# Nanobody side chains against ribosomal protein bS6

The target is bS6, a protein of the bacterial small ribosomal subunit: MIIERRCRMHKYEAMVIVKPDLSDEDKKILFKQIDDAIVKNGGQITQSGVWAERRKLYFPIKKFMEGIYYLSAFTAPAAAVKEVRSIFRINENILRVLFTRMDN

The starting nanobody is: QVQLVESGGGLVQAGGSLRLSCAASGSDGGFIYSGWYRQAPGKQRELVAAIGFFGELNYADSVKGRFTLSRDNAKNTVYLQMNSLKPEDTAVYYCNVRDADSYWGQGTQVTVSS

A model of the two together, with the target as the first chain:
Amino acid sequence: MIIERRCRMHKYEAMVIVKPDLSDEDKKILFKQIDDAIVKNGGQITQSGVWAERRKLYFPIKKFMEGIYYLSAFTAPAAAVKEVRSIFRINENILRVLFTRMDN
Amino acid sequence: QVQLVESGGGLVQAGGSLRLSCAASGSDGGFIYSGWYRQAPGKQRELVAAIGFFGELNYADSVKGRFTLSRDNAKNTVYLQMNSLKPEDTAVYYCNVRDADSYWGQGTQVTVSS
Repeated sequence: MIIERRCRMHKYEAMVIVKPDLSDEDKKILFKQIDDAIVKNGGQITQSGVWAERRKLYFPIKKFMEGIYYLSAFTAPAAAVKEVRSIFRINENILRVLFTRMDN
Repeated sequence: QVQLVESGGGLVQAGGSLRLSCAASGSDGGFIYSGWYRQAPGKQRELVAAIGFFGELNYADSVKGRFTLSRDNAKNTVYLQMNSLKPEDTAVYYCNVRDADSYWGQGTQVTVSS
């Protein structure tokens, strides 16, 4: 589909904290799902990766005391962030998502 | 759990300099995001400077070349060096750090007189 008119693109960073007890295969599938959600909604990923394989949480999330931190930097229209957040919210393997807009 | 202590604000003449500090406690490691925001009376809070998740430095256009953000991970402290200050930089400056949640300081007043 060709987008003919203007969604303003903004710089975002996403922090996605996932369950620490996933298999290596399930982690790869989940990280691809995270990337695909961003791209399919009009985002362009500039950098992504695992920041921490097992980081202690300041408070338990869904009874987990640790999580895997998967980080992404990307550009996207603001509407994409709302849609991607909704996709991540229903994923049982995602413990927490925090989006940060990096431009004014 | 996580507590932020901001310092270094005050009154300064236009053209002068201030250095803000934000020390974090209650954290086991460095934060992956650290930033400074400001809010002038009657205005919305705006980003001033941030270190993002991958270490990229980002500055508001209005402060580029005048302000420098840095961080000392050993001290869990974020700094904002503010040079060539202008009256329009007058605001309450807030430290923000992020991990599983977002944490804010109580703010420090910066007043730049003509």

The site is a β-sheet face and its adjoining loops. The target's strands present hydrophobic Met15, Trp51, Leu71 and Leu98 alongside charged Lys11, Glu13 and Arg96, while its loops contribute Arg55, Tyr58 and Met102. Numbering runs sequentially along each chain, without an antibody scheme.

All structures here are computed, and every effect on binding is a prediction from the modelled interface, not a measurement. Each trial alters the template, the best design so far, and is compared with it.

## Trial 1: D99K

D99K, in CDR3, has a strongly negative predicted effect. The binder's Asp99 forms a salt bridge with the target's Arg55 and hydrogen-bonds to its Tyr69. With lysine, the model cannot place the nanobody reliably, probably because a positive charge now faces that arginine.

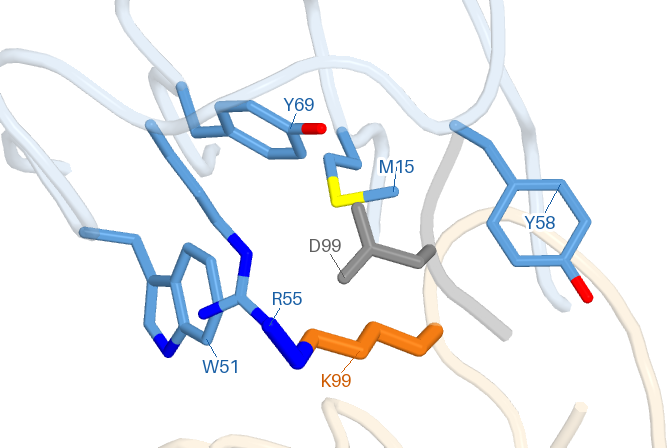
D99K beside target Arg55 and Tyr69, with the old side chain gray, the new one orange and target residues blue. In every panel, a dashed line is a polar contact in that particular model; the text counts only contacts that most of the models share.

## Trial 2: F54H

With F54H, in CDR2, predicted affinity is lower. The binder's Phe54 lies across the target's Gln47, Leu71, Ser72 and Ala73. Histidine keeps only Gln47, although neighbouring binder Phe53 picks up Ala73. The smaller, more polar ring seems to cover this patch poorly.

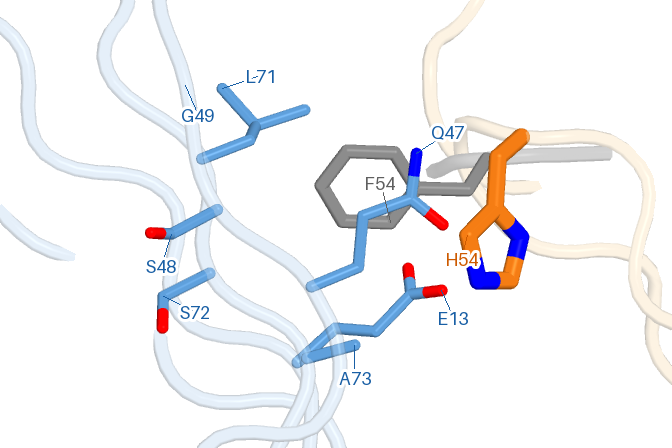
F54H with target Gln47, Leu71, Ser72 and Ala73.

## Trial 3: N58V

N58V, in CDR2, leaves computed binding about level, so the template stays. Asparagine and valine both rest against the target's Met102, suggesting that this contact does not need the amide.

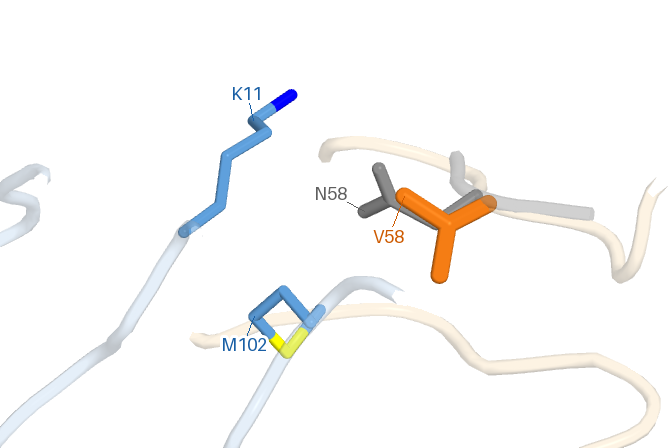
N58V near target Lys11 and Met102.

## Trial 4: A100L

A100L, in CDR3, scores below the template. Leucine reaches the target's Leu57, Tyr58 and Tyr69 but loses alanine's backbone hydrogen bond to target Arg96. Other contacts rearrange, and binder Asp99 loses its hydrogen bond to Tyr69. The branched side chain may fit only by shifting the loop.

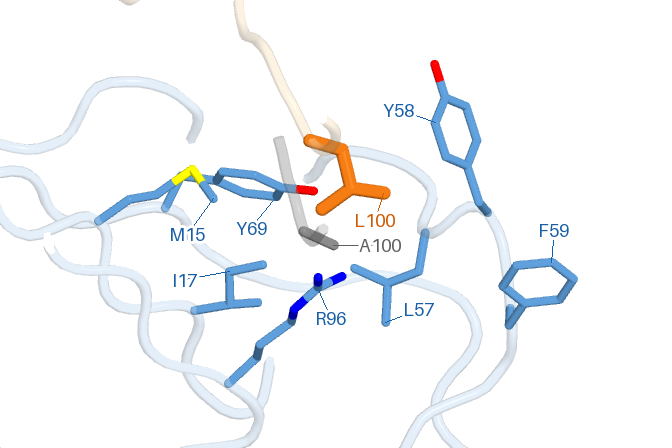
A100L among target Leu57, Tyr58, Tyr69 and Arg96.

## Trial 5: I32L and D99Y

Together, I32L in CDR1 and D99Y in CDR3 are neutral in the prediction, and neither is kept. Leucine retains isoleucine's contacts with the target's Trp51 and Tyr69 but gives up Met15 and Leu71. Tyrosine trades the salt bridge to target Arg55 for a hydrogen bond, and leaves Tyr69 to lie against Trp51 and Tyr58. Gains and losses may cancel, but the salt bridge appears replaceable.

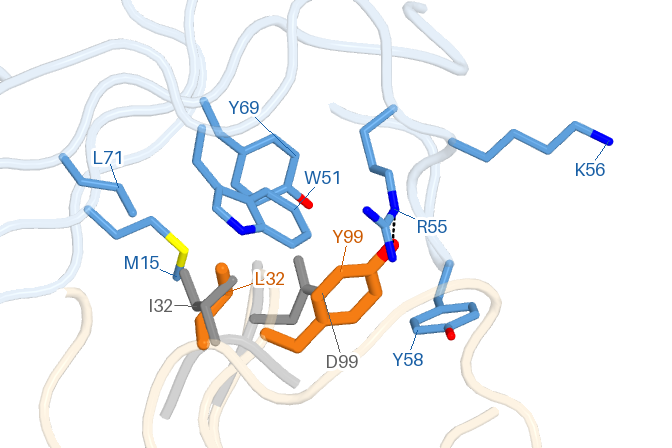
I32L and D99Y with target Met15, Trp51, Arg55, Tyr58 and Leu71.

## Trial 6: S27T and F31Y

Predicted affinity holds steady with S27T and F31Y, both in CDR1, and the template stands. Threonine preserves serine's hydrogen bond to the target's Tyr58 and adds some packing. Binder Phe31 has no stable contact, and its tyrosine replacement only grazes Tyr58. Binder Gly30 meanwhile loses its backbone hydrogen bond to target Arg55.

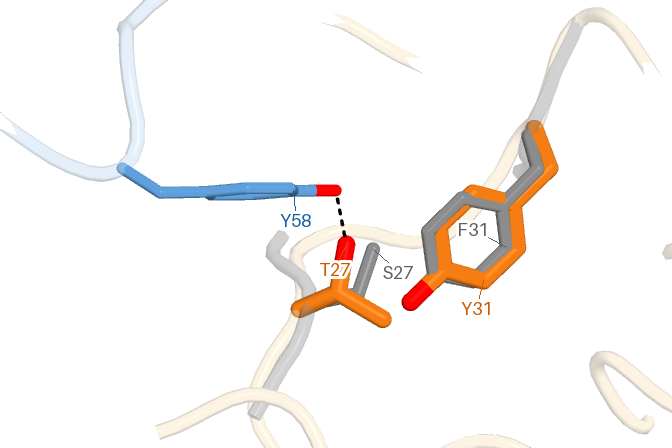
S27T and F31Y near target Tyr58.

## Trial 7: F54M and N58I

Computed binding goes down with F54M and N58I in CDR2. Methionine retains only the target's Leu71 from the patch that phenylalanine covers, while isoleucine keeps the contact with target Met102. Since valine is tolerated at binder position 58, losing the flat ring is the likelier cause, though the pair does not isolate it.

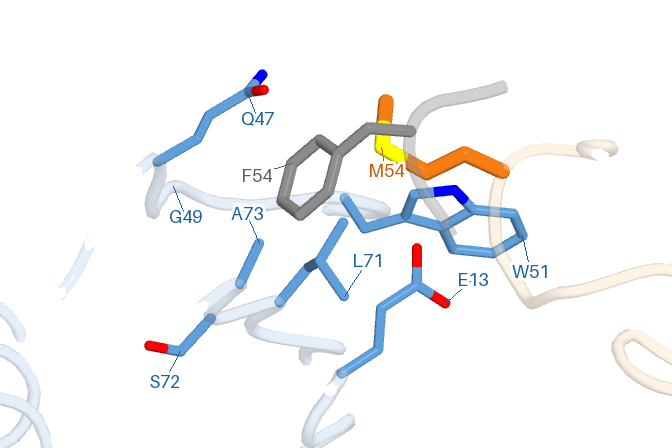
F54M with target Gln47, Leu71, Ser72 and Ala73.

## Trial 8: F53Y

F53Y, in CDR2, scores far below the template. The binder's Phe53 nestles against the target's Glu13, Ala14, Met15 and Leu71, with its backbone hydrogen-bonded to Glu13. Tyrosine yields no dependable model of the complex. This snug, largely nonpolar spot may have neither room nor a partner for a hydroxyl.

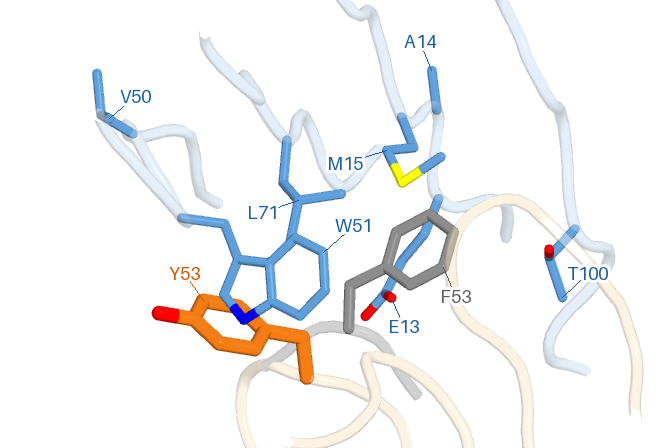
F53Y among target Glu13, Ala14, Met15 and Leu71.

## Trial 9: A100M

The predicted effect of A100M, in CDR3, is positive, and this design becomes the template. Methionine keeps alanine's backbone hydrogen bond to the target's Arg96 while packing against Leu57, Tyr58, Phe59, Ile61 and Arg96 itself. Binder Gly30 loses its bond to target Arg55. Unlike leucine, the flexible, unbranched chain apparently enters this hydrophobic recess without pulling the backbone off Arg96.

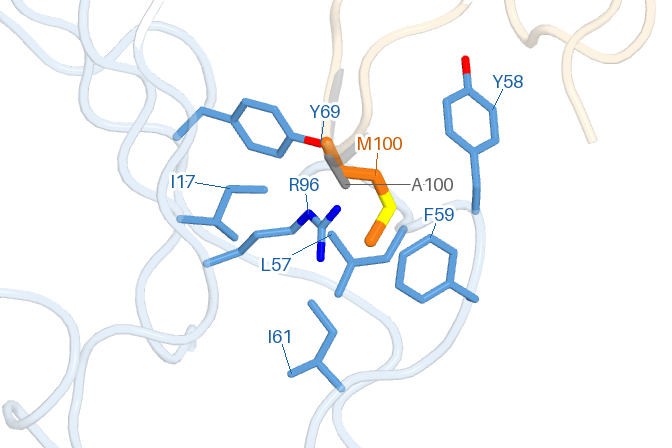
A100M among target Leu57, Tyr58, Phe59, Ile61 and Arg96.

## Trial 10: Y33H

Y33H, in CDR1, makes little difference to predicted affinity and is not retained. Histidine sits against the target's Thr100 and Met102 just as tyrosine does, so a smaller ring seems sufficient here.

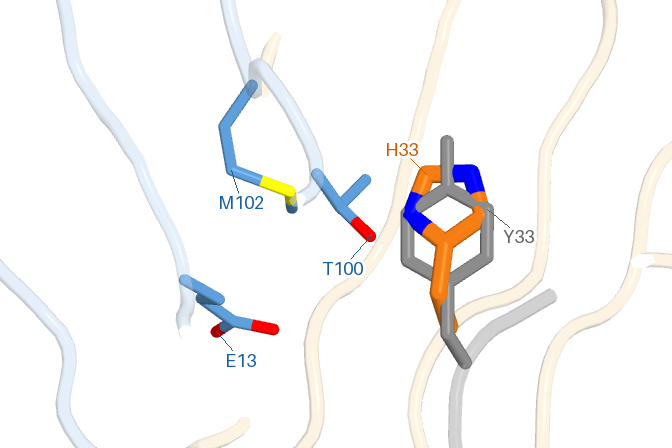
Y33H beside target Thr100 and Met102.

## Trial 11: F53R

With F53R, in CDR2, computed binding goes down sharply. No reliable arrangement emerges to replace phenylalanine's contacts. Although the target's Glu13 offers an opposite charge, arginine would probably have to bury its own beside target Met15 and Leu71. As with tyrosine, a longer, more polar side chain seems unwelcome.

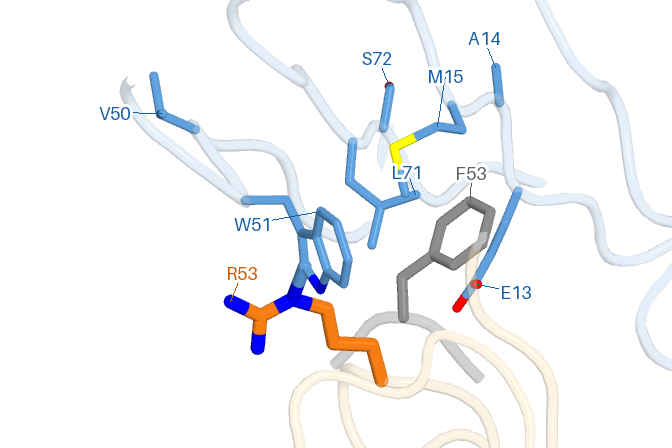
F53R with target Glu13, Ala14, Met15 and Leu71.

## Trial 12: G52S and F54Y

Combining G52S and F54Y in CDR2 gives much lower predicted affinity. In the template, binder Gly52 only brushes the target's Glu13 and Met102, while Phe54 covers its usual patch, now including target Ser48. The variant's placement is uncertain. Serine could crowd the loop, or the tyrosine hydroxyl could fit badly; this trial cannot separate them.

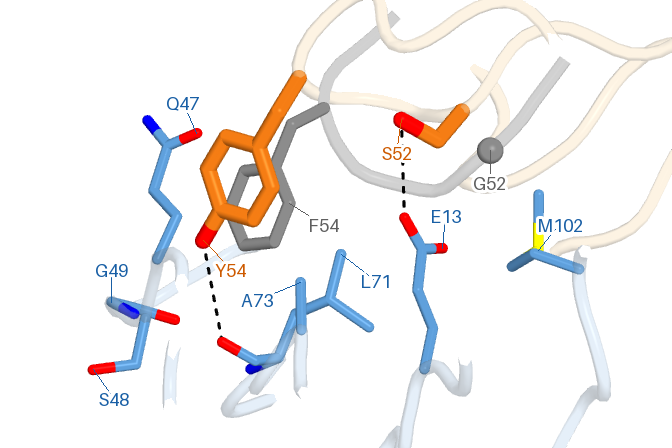
G52S and F54Y near target Glu13, Gln47, Leu71 and Met102.

## Trial 13: F54Y and R98S

F54Y in CDR2 with R98S in CDR3 scores far below the template. The binder's Arg98 packs against the target's Leu98 and hydrogen-bonds to its Thr100, which serine may be too short to reach. Again the complex cannot be modelled with confidence. Suspicion falls on F54Y, shared with the previous trial, but it is not tested alone.

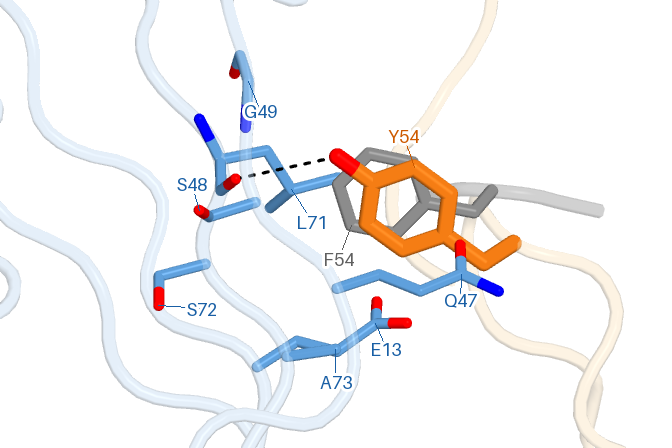
F54Y with target Gln47, Ser48, Leu71 and Ala73.

## Trial 14: D28Q and R98L

Predicted affinity is higher with D28Q in CDR1 and R98L in CDR3, and both join A100M in the template. Binder Asp28 hardly reaches the target, whereas glutamine lies against target Arg55 and Tyr58, hydrogen-bonds to the Lys56 backbone, and bonds to Tyr58 through its own backbone.

Leucine gives up arginine's hydrogen bond to target Thr100 but contacts the target's Met15 as well as its Leu98, a plausible hydrophobic match. Elsewhere, binder Met100 reaches target Ile17, while binder Ser27 loses its bond to target Tyr58. Either change, or both, could account for the gain.

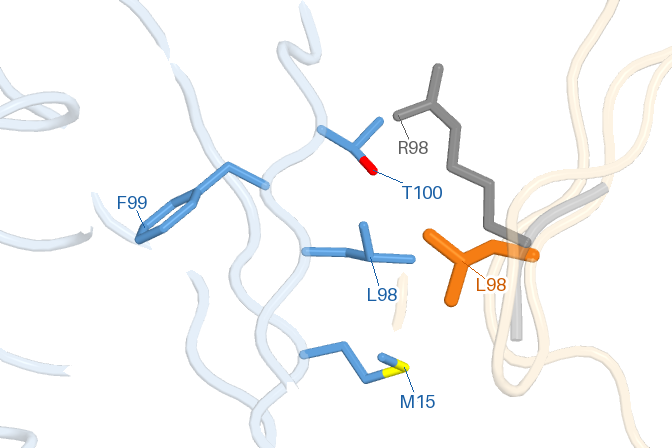
R98L beside target Met15, Leu98 and Thr100.

## Trial 15: G26T

G26T, in CDR1, scores about even with the template and is left out. Threonine hydrogen-bonds to the target's Tyr58, which glycine only skims. However, binder Gln28 loses its backbone bond to that tyrosine and binder Met100 leaves target Ile17, perhaps offsetting the new bond.

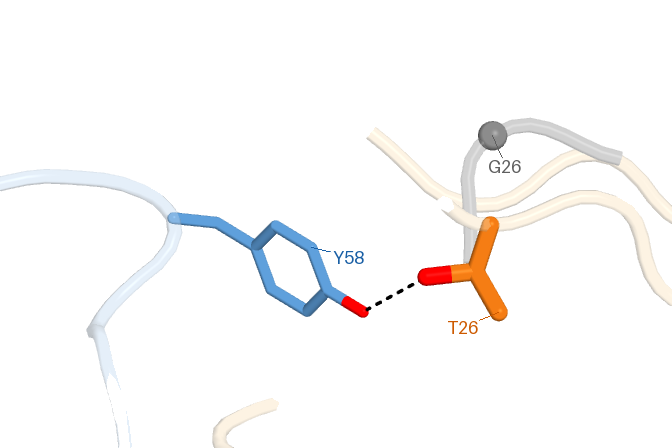
G26T next to target Tyr58.

## Trial 16: F54W

Computed binding is essentially unchanged by F54W, in CDR2, so phenylalanine stays. Tryptophan keeps the target's Gln47, Ser48 and Leu71, and exchanges Ser72 and Ala73 for Gly49. A broad, mostly nonpolar ring seems to suit this patch, so size alone is unlikely to explain the tyrosine results.

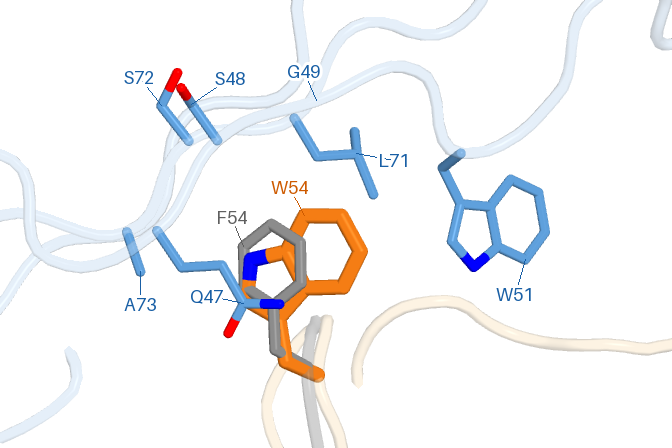
F54W over target Gln47, Ser48, Gly49 and Leu71.

## Trial 17: E56Q and D101Y

E56Q in CDR2 and D101Y in CDR3 together have a large negative predicted effect. Glutamine swaps a salt bridge with the target's Lys11 for a hydrogen bond to its Glu13. Tyrosine swaps a salt bridge with target Arg96 for packing against Tyr58, Phe59 and Arg96, and binder Gln28 loses hold of Tyr58. The new contacts apparently cannot make up for these losses, though neither change can be singled out.

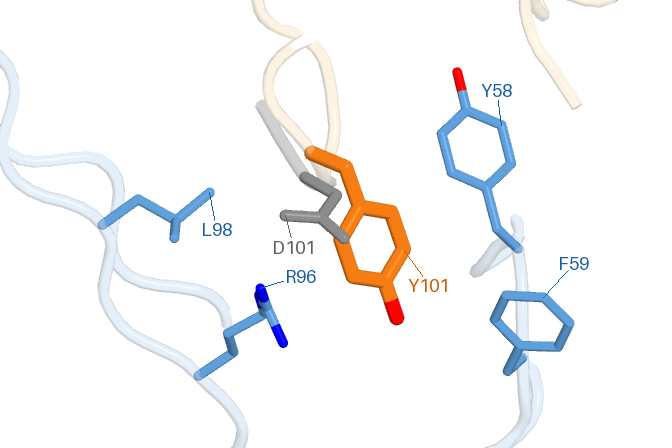
D101Y with target Tyr58, Phe59 and Arg96.

## The final design

The best design comes from trial 14 and carries D28Q, R98L and A100M: QVQLVESGGGLVQAGGSLRLSCAASGSQGGFIYSGWYRQAPGKQRELVAAIGFFGELNYADSVKGRFTLSRDNAKNTVYLQMNSLKPEDTAVYYCNVLDMDSYWGQGTQVTVSS

It scores far above the starting nanobody, and its interface is predicted with confidence.

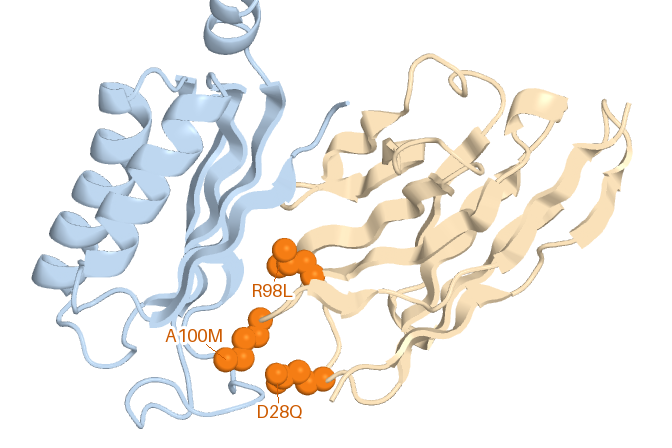
The whole final complex, with the target pale blue, the binder pale orange and side chains that differ from the start as orange spheres.

## What this target wants from a binder

On the sheet, the predictions favor nonpolar rings: phenylalanine at binder position 53, against target Met15 and Leu71, and phenylalanine or tryptophan at 54. Binder Ile32 extends this hydrophobic cover to target Trp51. At position 100, they favor flexible methionine, which reaches target Leu57, Phe59 and Ile61 while keeping the backbone bond to Arg96. Glutamine at 28, along the target's Arg55–Tyr58 loop, and leucine at 98, against its Met15 and Leu98, are favored as a pair.

Around this core, the predictions favor keeping binder Glu56 and Asp101 opposite target Lys11 and Arg96, also on joint evidence. Binder Asp99 complements target Arg55, although tyrosine is tolerated there alongside I32L. Binder positions 26, 27, 31, 33 and 58 accept the modest changes tried, without predicted gain.

The changes to avoid in the binder are lysine at 99, tyrosine or arginine at 53, leucine at 100 and histidine at 54. Methionine and tyrosine at 54 are also suspect, though both appear only in paired changes. Extra contacts seem to pay only when the surrounding interactions largely survive.